# Nanobody substitutions against a mannose PTS EIIA

The target was the EIIA component of the mannose phosphotransferase system of Ligilactobacillus equi, possibly a single domain of the full protein. The site was a mostly helical surface mixing hydrophobic side chains with glutamates. All structures and binding outcomes here were computed rather than measured.

Target sequence: MFAIVIACHGRLAHELMQSSFIIFGEQDDVYALDYLADEDATHLEKKFTTVLNKLSLQQEVLFLTDLYGGQPFMTAQKFVKQKPSQYQLLAGVNLAMLLESYGNRQDIETEYLLTIGREAIEAYEEA

Starting nanobody: DVQLQASGGGSVQAGGSLRLSCVASQNILRFFSMGWYRQVPGSQRERVALIFRDKAFYAGSVEGRFTISRDNAKNSIYLQMNNLKPEDSAVYYCRALGDNVYWGQGTQVTVSS

Folding the sequences together gives this model.
């Protein structure tokens, strides 16, 4: 079973996690890391380390971030480079992507999650 | 208050076929996605097949053998399971995802070698 670490600007990670729990129910090993306006990269890195130190050395982790290339993404990338077979990193998280990550907690299905996240973005069209 | 009623499970020999049905108590167009999950004792539920809007998604282990379909007029989804294998034996659950997650009661599928 993989852990999920959501890392976003402001309070978005926490609010995404809470919204997903309203819909899907509480989930084990889901962590939200907020990158707040008064914080720097060192503050955020400590938040990552704190969560990762709670996990076993063999624990698989899916990192979900907001903006590709933003500080949450760059910080997660540092950890992924240390454990590239155990850690996966996606950017552009939305509520649909997060909810579907709960559907199979045994395997990280990055292509599936990316597809779902993209397909959830839709303009209203009258039929 | 959404109810999902799954049916169509049973026992079959390897190579056989079964068709699962899931009827929703509400209009299924309300849901973001609907699909079939399965669980073997001691394991987590795993996705088997999912309909999201007009697209079907399958687990690799069942692709080419299983077909998910939807009948909006009957508020139903189906799982046609062909060329069944012993490793397909599990409890199969219907799931709808909308404002909440909804699970049907399980239906047992048993495939003997």
């Amino acid at each position: 079973m993989f852990a999920i670490v959501i890392a976003c600007h402001g309070r978005l990670a926490h609010e995404l996690m809470q919204s997903s729990f309203i819909i899907f129910g509480e989930q084990d090993d889901v962590y939200a890391l907020d990158y707040l306006a008064d914080e720097d990269a060192t503050h955020l890195e400590k938040k990552f380390t704190t969560v990762l130190n709670k996990l076993s050395l063999q624990q698989e982790v899916l990192f979900l971030t907001d903006l590709y290339g933003g500080q949450p993404f760059m910080t997660a990338q540092k950890f992924v480079k240390q454990k590239p077979s155990q850690y996966q990193l996606l950017a552009g998280v939305n509520l649909a992507m997060l909810l579907e990550s709960y559907g199979n907690r045994q395997d990280i299905e990055t292509e599936y999650l990316l597809t779902i996240g993209r397909e959830a973005i839709e303009a209203y069209e009258e039929a | 208050d959404v109810q999902l009623q799954a049916s169509g499970g049973g026992s079959v020999q390897a190579g056989g076929s079964l068709r699962l049905s899931c009827v929703a108590s509400q209009n299924i167009l309300r849901f973001f996605s609907m699909g079939w999950y399965r669980q073997v004792p001691g394991s987590q539920r795993e996705r088997v097949a999912l309909i999201f809007r007009d697209k079907a998604f399958y687990a690799g282990s069942v692709e080419g053998r299983f077909t998910i379909s939807r009948d909006n007029a009957k508020n139903s989804i189906y799982l046609q399971m062909n060329n069944l294998k012993p490793e397909d034996s599990a409890v199969y659950y219907c799931r709808a995802l909308g404002d909440n997650v909804y699970w049907g009661q399980g239906t047992q599928v048993t495939v003997s070698s």

Numbering is sequential along each chain and follows no antibody scheme. Substitutions always refer to the binder.

In the starting model, the binder's CDR2 covered the target's Y112 to E122 stretch, CDR1 and CDR3 converged on target E100, and CDR3 also reached target I23, F24 and L99. Each step was compared with the working design, the best so far.

## Step 1: F52I/D99K

Against the starting design, F52I/D99K was predicted to be far worse, and was dropped. F52 in CDR2 had packed against target I116, E119 and A120, while CDR3's D99 only grazed target I23. The variant had no reliable pose, so the lost ring and the reversed charge both remained suspects.

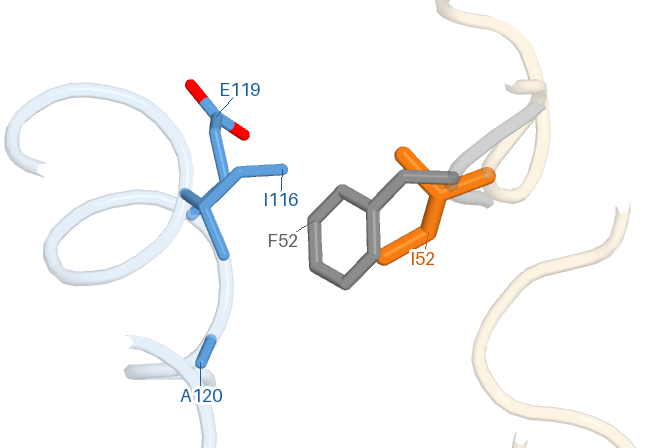
F52I laid onto the earlier pose near target I116, E119 and A120, with the old side chain gray, the new one orange and target residues blue. Only one of the repeated predictions is pictured each time, with dashes for its possible hydrogen bonds; the discussion ignores those that don't recur across predictions.

## Step 2: F32R/R95I

After F32R/R95I, the binder was expected to bind much more loosely, and the pair was discarded. CDR1's F32 had barely reached target E100, with which CDR3's R95 formed a salt bridge. Moving the positive charge from one loop to the other yielded no dependable complex.

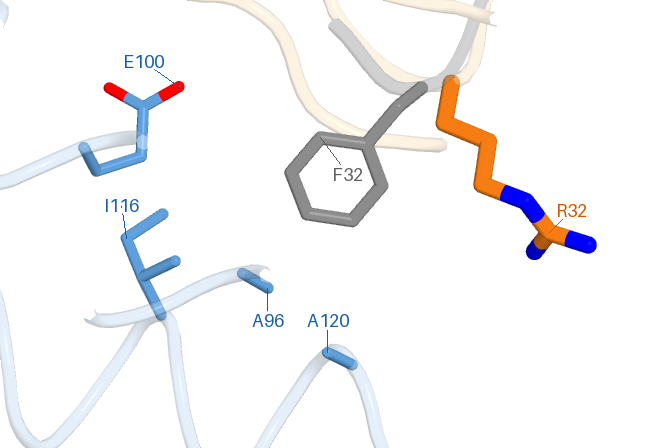
F32R laid onto the earlier pose, with target A96, E100, I116 and A120.

## Step 3: D99S/V101L

My read on D99S/V101L was a large loss in predicted affinity, so neither stayed. D99 had been peripheral, but V101 made a backbone-to-backbone hydrogen bond with target I23 and rested on F24. Leucine lacks valine's β-branch, which suits an extended backbone, although the uncertain pose left that explanation untested.

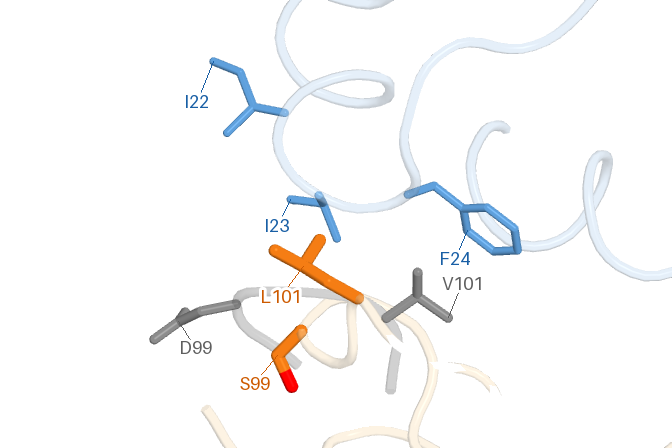
V101L and D99S laid onto the earlier pose, with target I22, I23 and F24.

## Step 4: F52Y/V101D

F52Y/V101D was computed to be strongly unfavorable and was rejected. It added a hydroxyl to the ring beside target I116 and A120, and replaced the valine on target F24 with a charge. Either could be costly to bury, and no credible pose emerged.

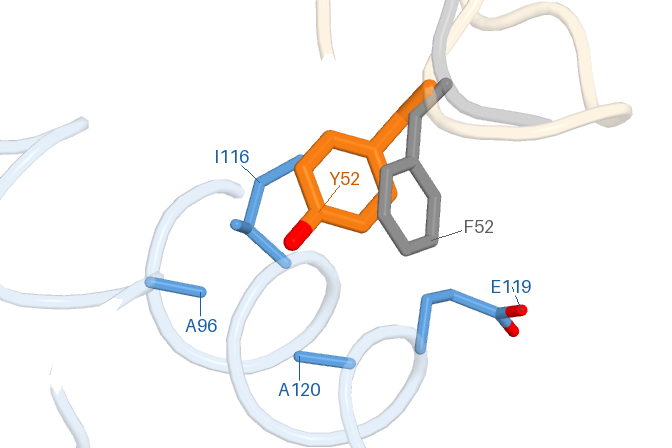
F52Y with target A96, I116, E119 and A120.

## Step 5: L97Y/G98L

L97Y/G98L was predicted to be far worse than the working design, which stayed unchanged. In CDR3, L97 had packed against target F24 and L99, and G98 skimmed I23. The variant could not be placed reliably, perhaps because the added bulk crowded the loop.

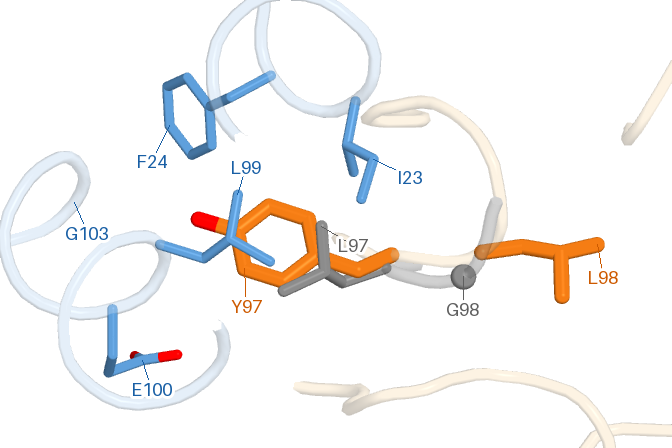
L97Y and G98L with target I23, F24, L99, E100 and G103.

## Step 6: R53K/R95S

After R53K/R95S, the binder was expected to bind more tightly, and this became the working design. CDR2's R53 had paired with target E122. K53 kept that salt bridge, added one to E119, packed against E119 and hydrogen-bonded to its backbone. S95 gave up the bridge to target E100 and made no steady contact.

Elsewhere, F32 settled onto target E100 and I116. Framework R47 left target E109 and Y112 for the backbone of E100, and Q44 lost target Q106. Lysine's fit between the glutamates may have helped, as may the room freed by serine.

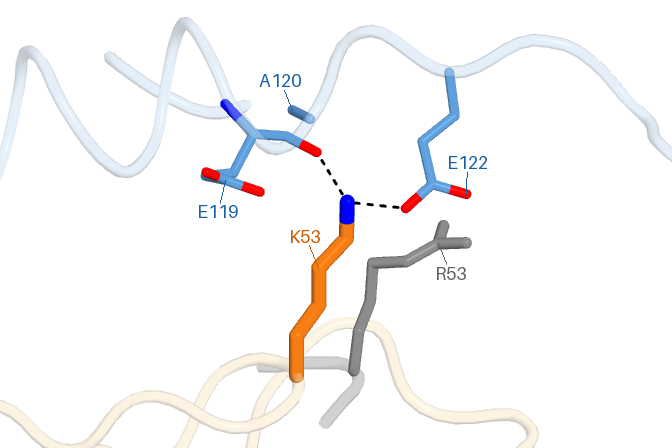
R53K with target E119, A120 and E122.

## Step 7: F32I/L97G

I read F32I/L97G as a large drop in predicted affinity, and it was not kept. F32 had by now been lying against target A96, E100, I116 and A120, and L97 against target L99. Shrinking both removed hydrophobic surface from two loops, and no trustworthy pose remained.

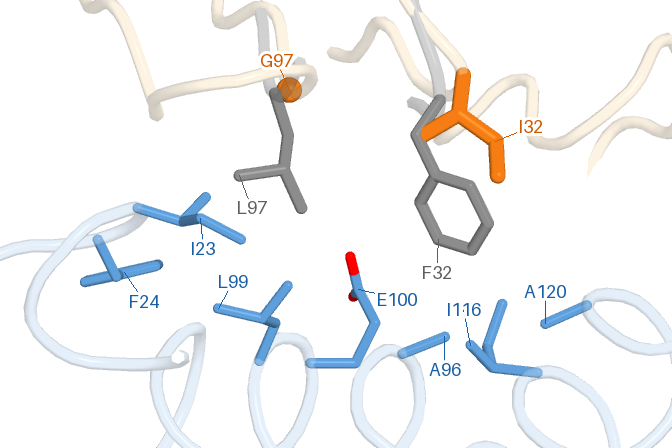
F32I and L97G with target I23, F24, A96, L99, E100, I116 and A120.

## Step 8: F32I/Y58N

F32I/Y58N was computed to be favorable and became the working design. I32 kept none of the phenylalanine's contacts steadily, but F52 gained packing on target A96, E100 and A120, apparently taking over that surface. CDR2 position 58 only brushed target Y112 before and after, and K53 lost its bridge to target E119.

These contacts did not clearly explain the gain. Still, F32I was tolerated here, which pointed toward L97G as the problem in step 7.

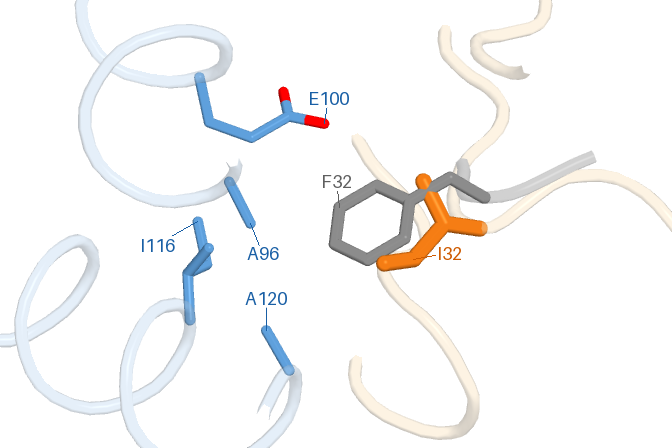
F32I with target A96, E100, I116 and A120.

## Step 9: F52L/L97F

Compared with the new working design, F52L/L97F was predicted to be far worse and was dropped. F52 had spanned target A96, E100, I116, E119 and A120, a broad patch that leucine might cover poorly. Phenylalanine also enlarged the side chain facing target L99. No reliable pose was found.

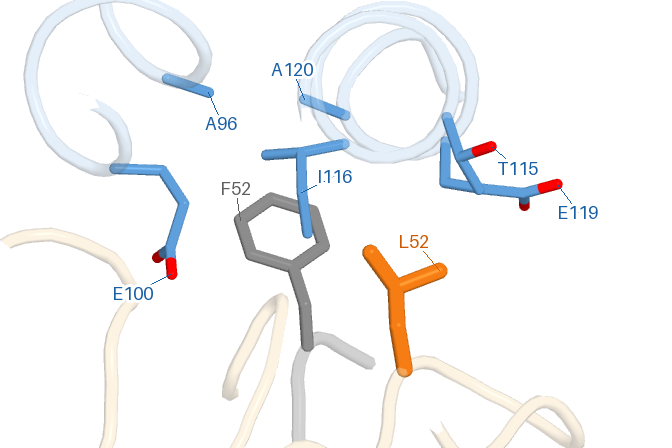
F52L with target A96, E100, T115, I116, E119 and A120.

## Step 10: S33A/L97W

With S33A/L97W, modelled binding was much looser, and neither substitution stayed. Alanine removed the CDR1 hydroxyl that had hydrogen-bonded to target E100, while tryptophan put a bulky ring where leucine had met target L99. Either might explain why the complex became uncertain.

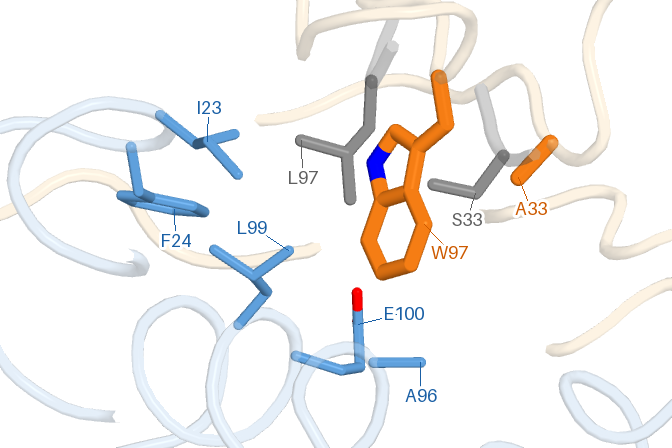
L97W and S33A with target I23, F24, A96, L99 and E100.

## Step 11: N58Y/L97F

My read on N58Y/L97F was a steep loss in predicted affinity, so it was discarded. No dependable pose formed. N58Y merely restored a tyrosine that earlier designs had accommodated near target Y112, making the ring in place of L97, beside target L99, the likelier cause.

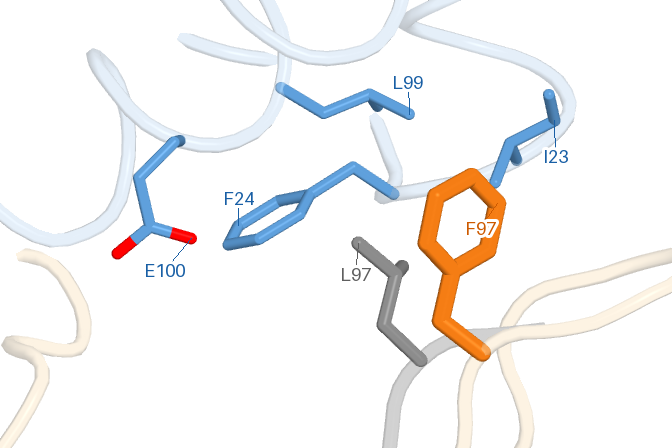
L97F with target I23, F24, L99 and E100.

## Step 12: F52Y/F57D

F52Y/F57D was computed to be highly unfavorable and was rejected. CDR2's F57 had covered target Y112, T115 and I116. Aspartate offered a charge to that largely nonpolar patch, while Y52 added polarity to the neighboring one. The variant had no convincing pose.

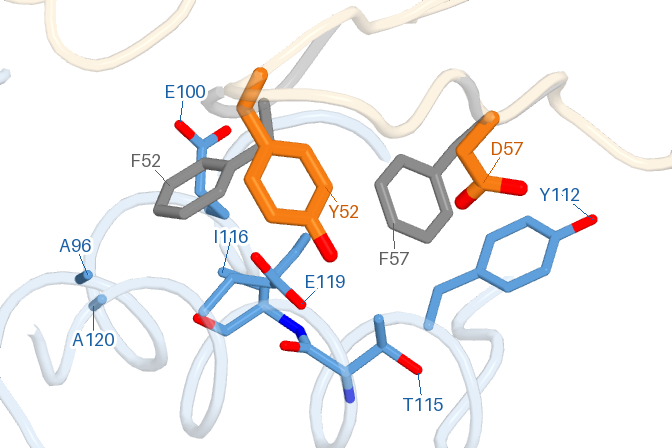
F52Y and F57D laid onto the earlier pose, with target A96, E100, Y112, T115, I116, E119 and A120.

## Step 13: L50S/F52I/F57L

L50S/F52I/F57L was predicted to be far worse than the working design and was not kept. The pose shifted. L50 had packed on target E100, whereas S50 touched and hydrogen-bonded to Y112. I52 slid off target A96, E100 and A120 toward Y112 and T115, and L57 lost target I116.

S33 and R47 both lost their bonds to target E100. New contacts from Y37 to target E100, I32 to A120 and Q44 to M1 apparently did not compensate. The larger CDR2 side chains may have held the binder in register.

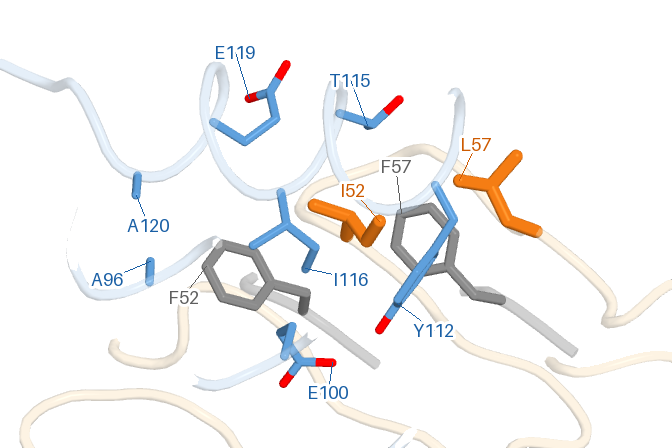
F52I and F57L with target A96, E100, Y112, T115, I116, E119 and A120.

## Step 14: F57T/D99E

After F57T/D99E, the binder was expected to hold far more weakly, and the pair was dropped. Its placement was uncertain. D99E conserved the charge at a position barely reaching target I23, so I suspected the loss of the ring over target Y112, T115 and I116.

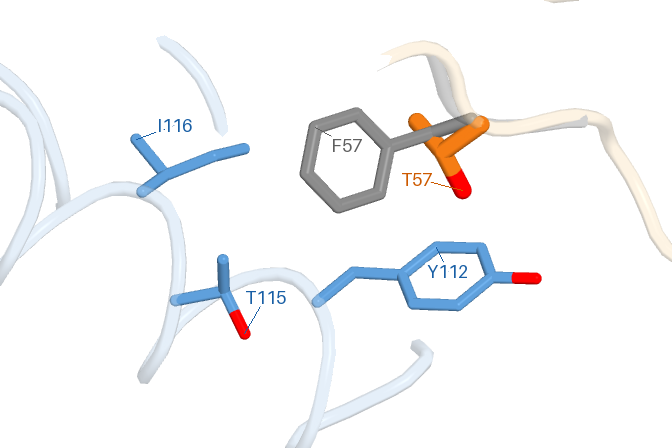
F57T laid onto the earlier pose, with target Y112, T115 and I116.

## Step 15: K53S/F57Q

I read K53S/F57Q as a large fall in predicted affinity, leaving the working design unchanged. Serine could not reproduce K53's salt bridge to target E122, and glutamine replaced the ring on target Y112 and I116 with a polar amide. No reliable pose separated their effects.

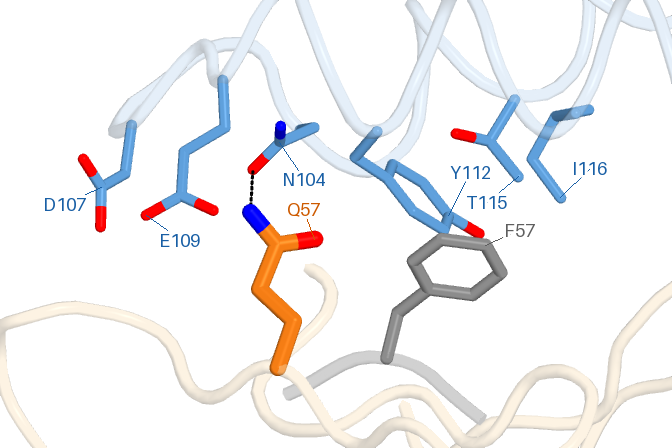
F57Q with target N104, D107, E109, Y112, T115 and I116.

## Step 16: D99Y/N100I

D99Y/N100I was computed to be strongly unfavorable and was discarded. Y99 still only grazed target I23, while I100 packed on it where N100 had skimmed I22 and I23. R47 gained contacts with target Y112, and K55 a salt bridge to E119. However, S33 and L50 lost target E100, and F52 lost A96. Packing at the edge may have come at the center's expense.

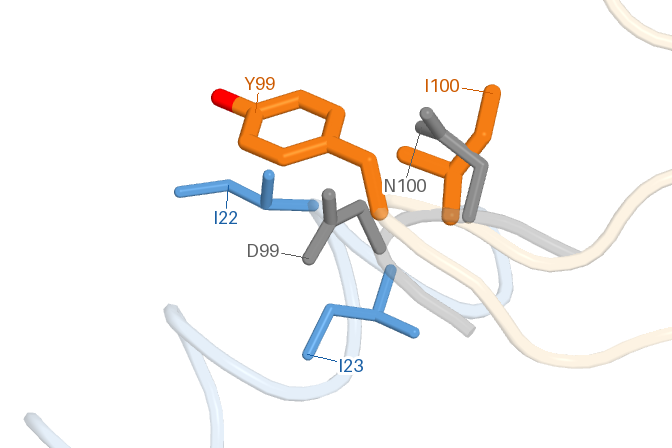
N100I and D99Y with target I22 and I23.

## Step 17: N58E/N100A/V101I

Against the working design, N58E/N100A/V101I was predicted to be better and was kept. E58 hydrogen-bonded to target Y112 through its own backbone, where N58 had hardly made contact. A100 stayed marginal beside target I23. I101 preserved valine's backbone bond to target I23 and its packing on F24, consistent with a preference for β-branching. No one substitution could be credited.

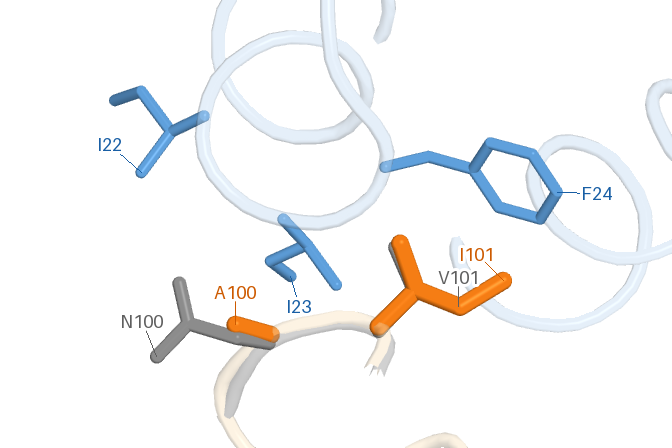
V101I and N100A with target I22, I23 and F24.

## The final design

The step 17 design was the best overall, with far better predicted binding than the start and a confidently modelled interface. It carried F32I/R53K/Y58E/R95S/N100A/V101I.

Final nanobody: DVQLQASGGGSVQAGGSLRLSCVASQNILRFISMGWYRQVPGSQRERVALIFKDKAFEAGSVEGRFTISRDNAKNSIYLQMNNLKPEDSAVYYCSALGDAIYWGQGTQVTVSS

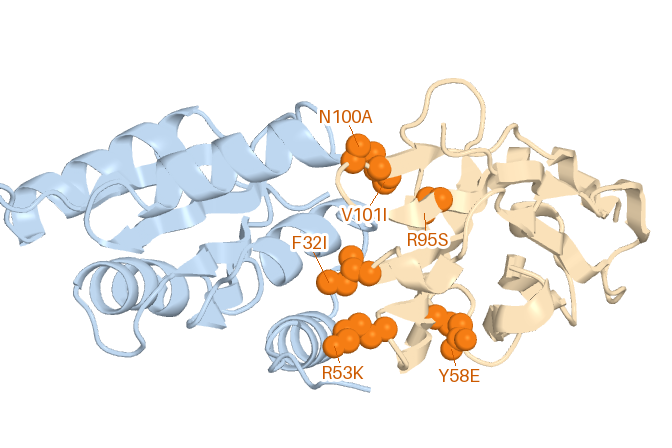
The whole final complex, with the target pale blue, the binder pale orange and side chains that differ from the start as orange spheres.

## What this target wants

The predictions favored two phenylalanines in CDR2: F52 across target A96, E100, I116, E119 and A120, and F57 on target Y112, T115 and I116. In CDR3 they favored L97 against target L99, and a β-branched hydrophobic residue at 101, resting on target F24 with its backbone bonded to I23.

Around that core, they favored a positive side chain at binder position 53 for target E122, with S33, R47 and L50 engaging target E100. Neither a ring at binder position 32 nor a salt bridge from 95 was needed.

The predictions argued against replacing F52, F57 or L97, putting a charge at 101, or adding bulk at binder positions 98 to 100. Every variant that changed D99 also fared poorly, although it barely met the target. Because substitutions always came in groups, these preferences remain inferences.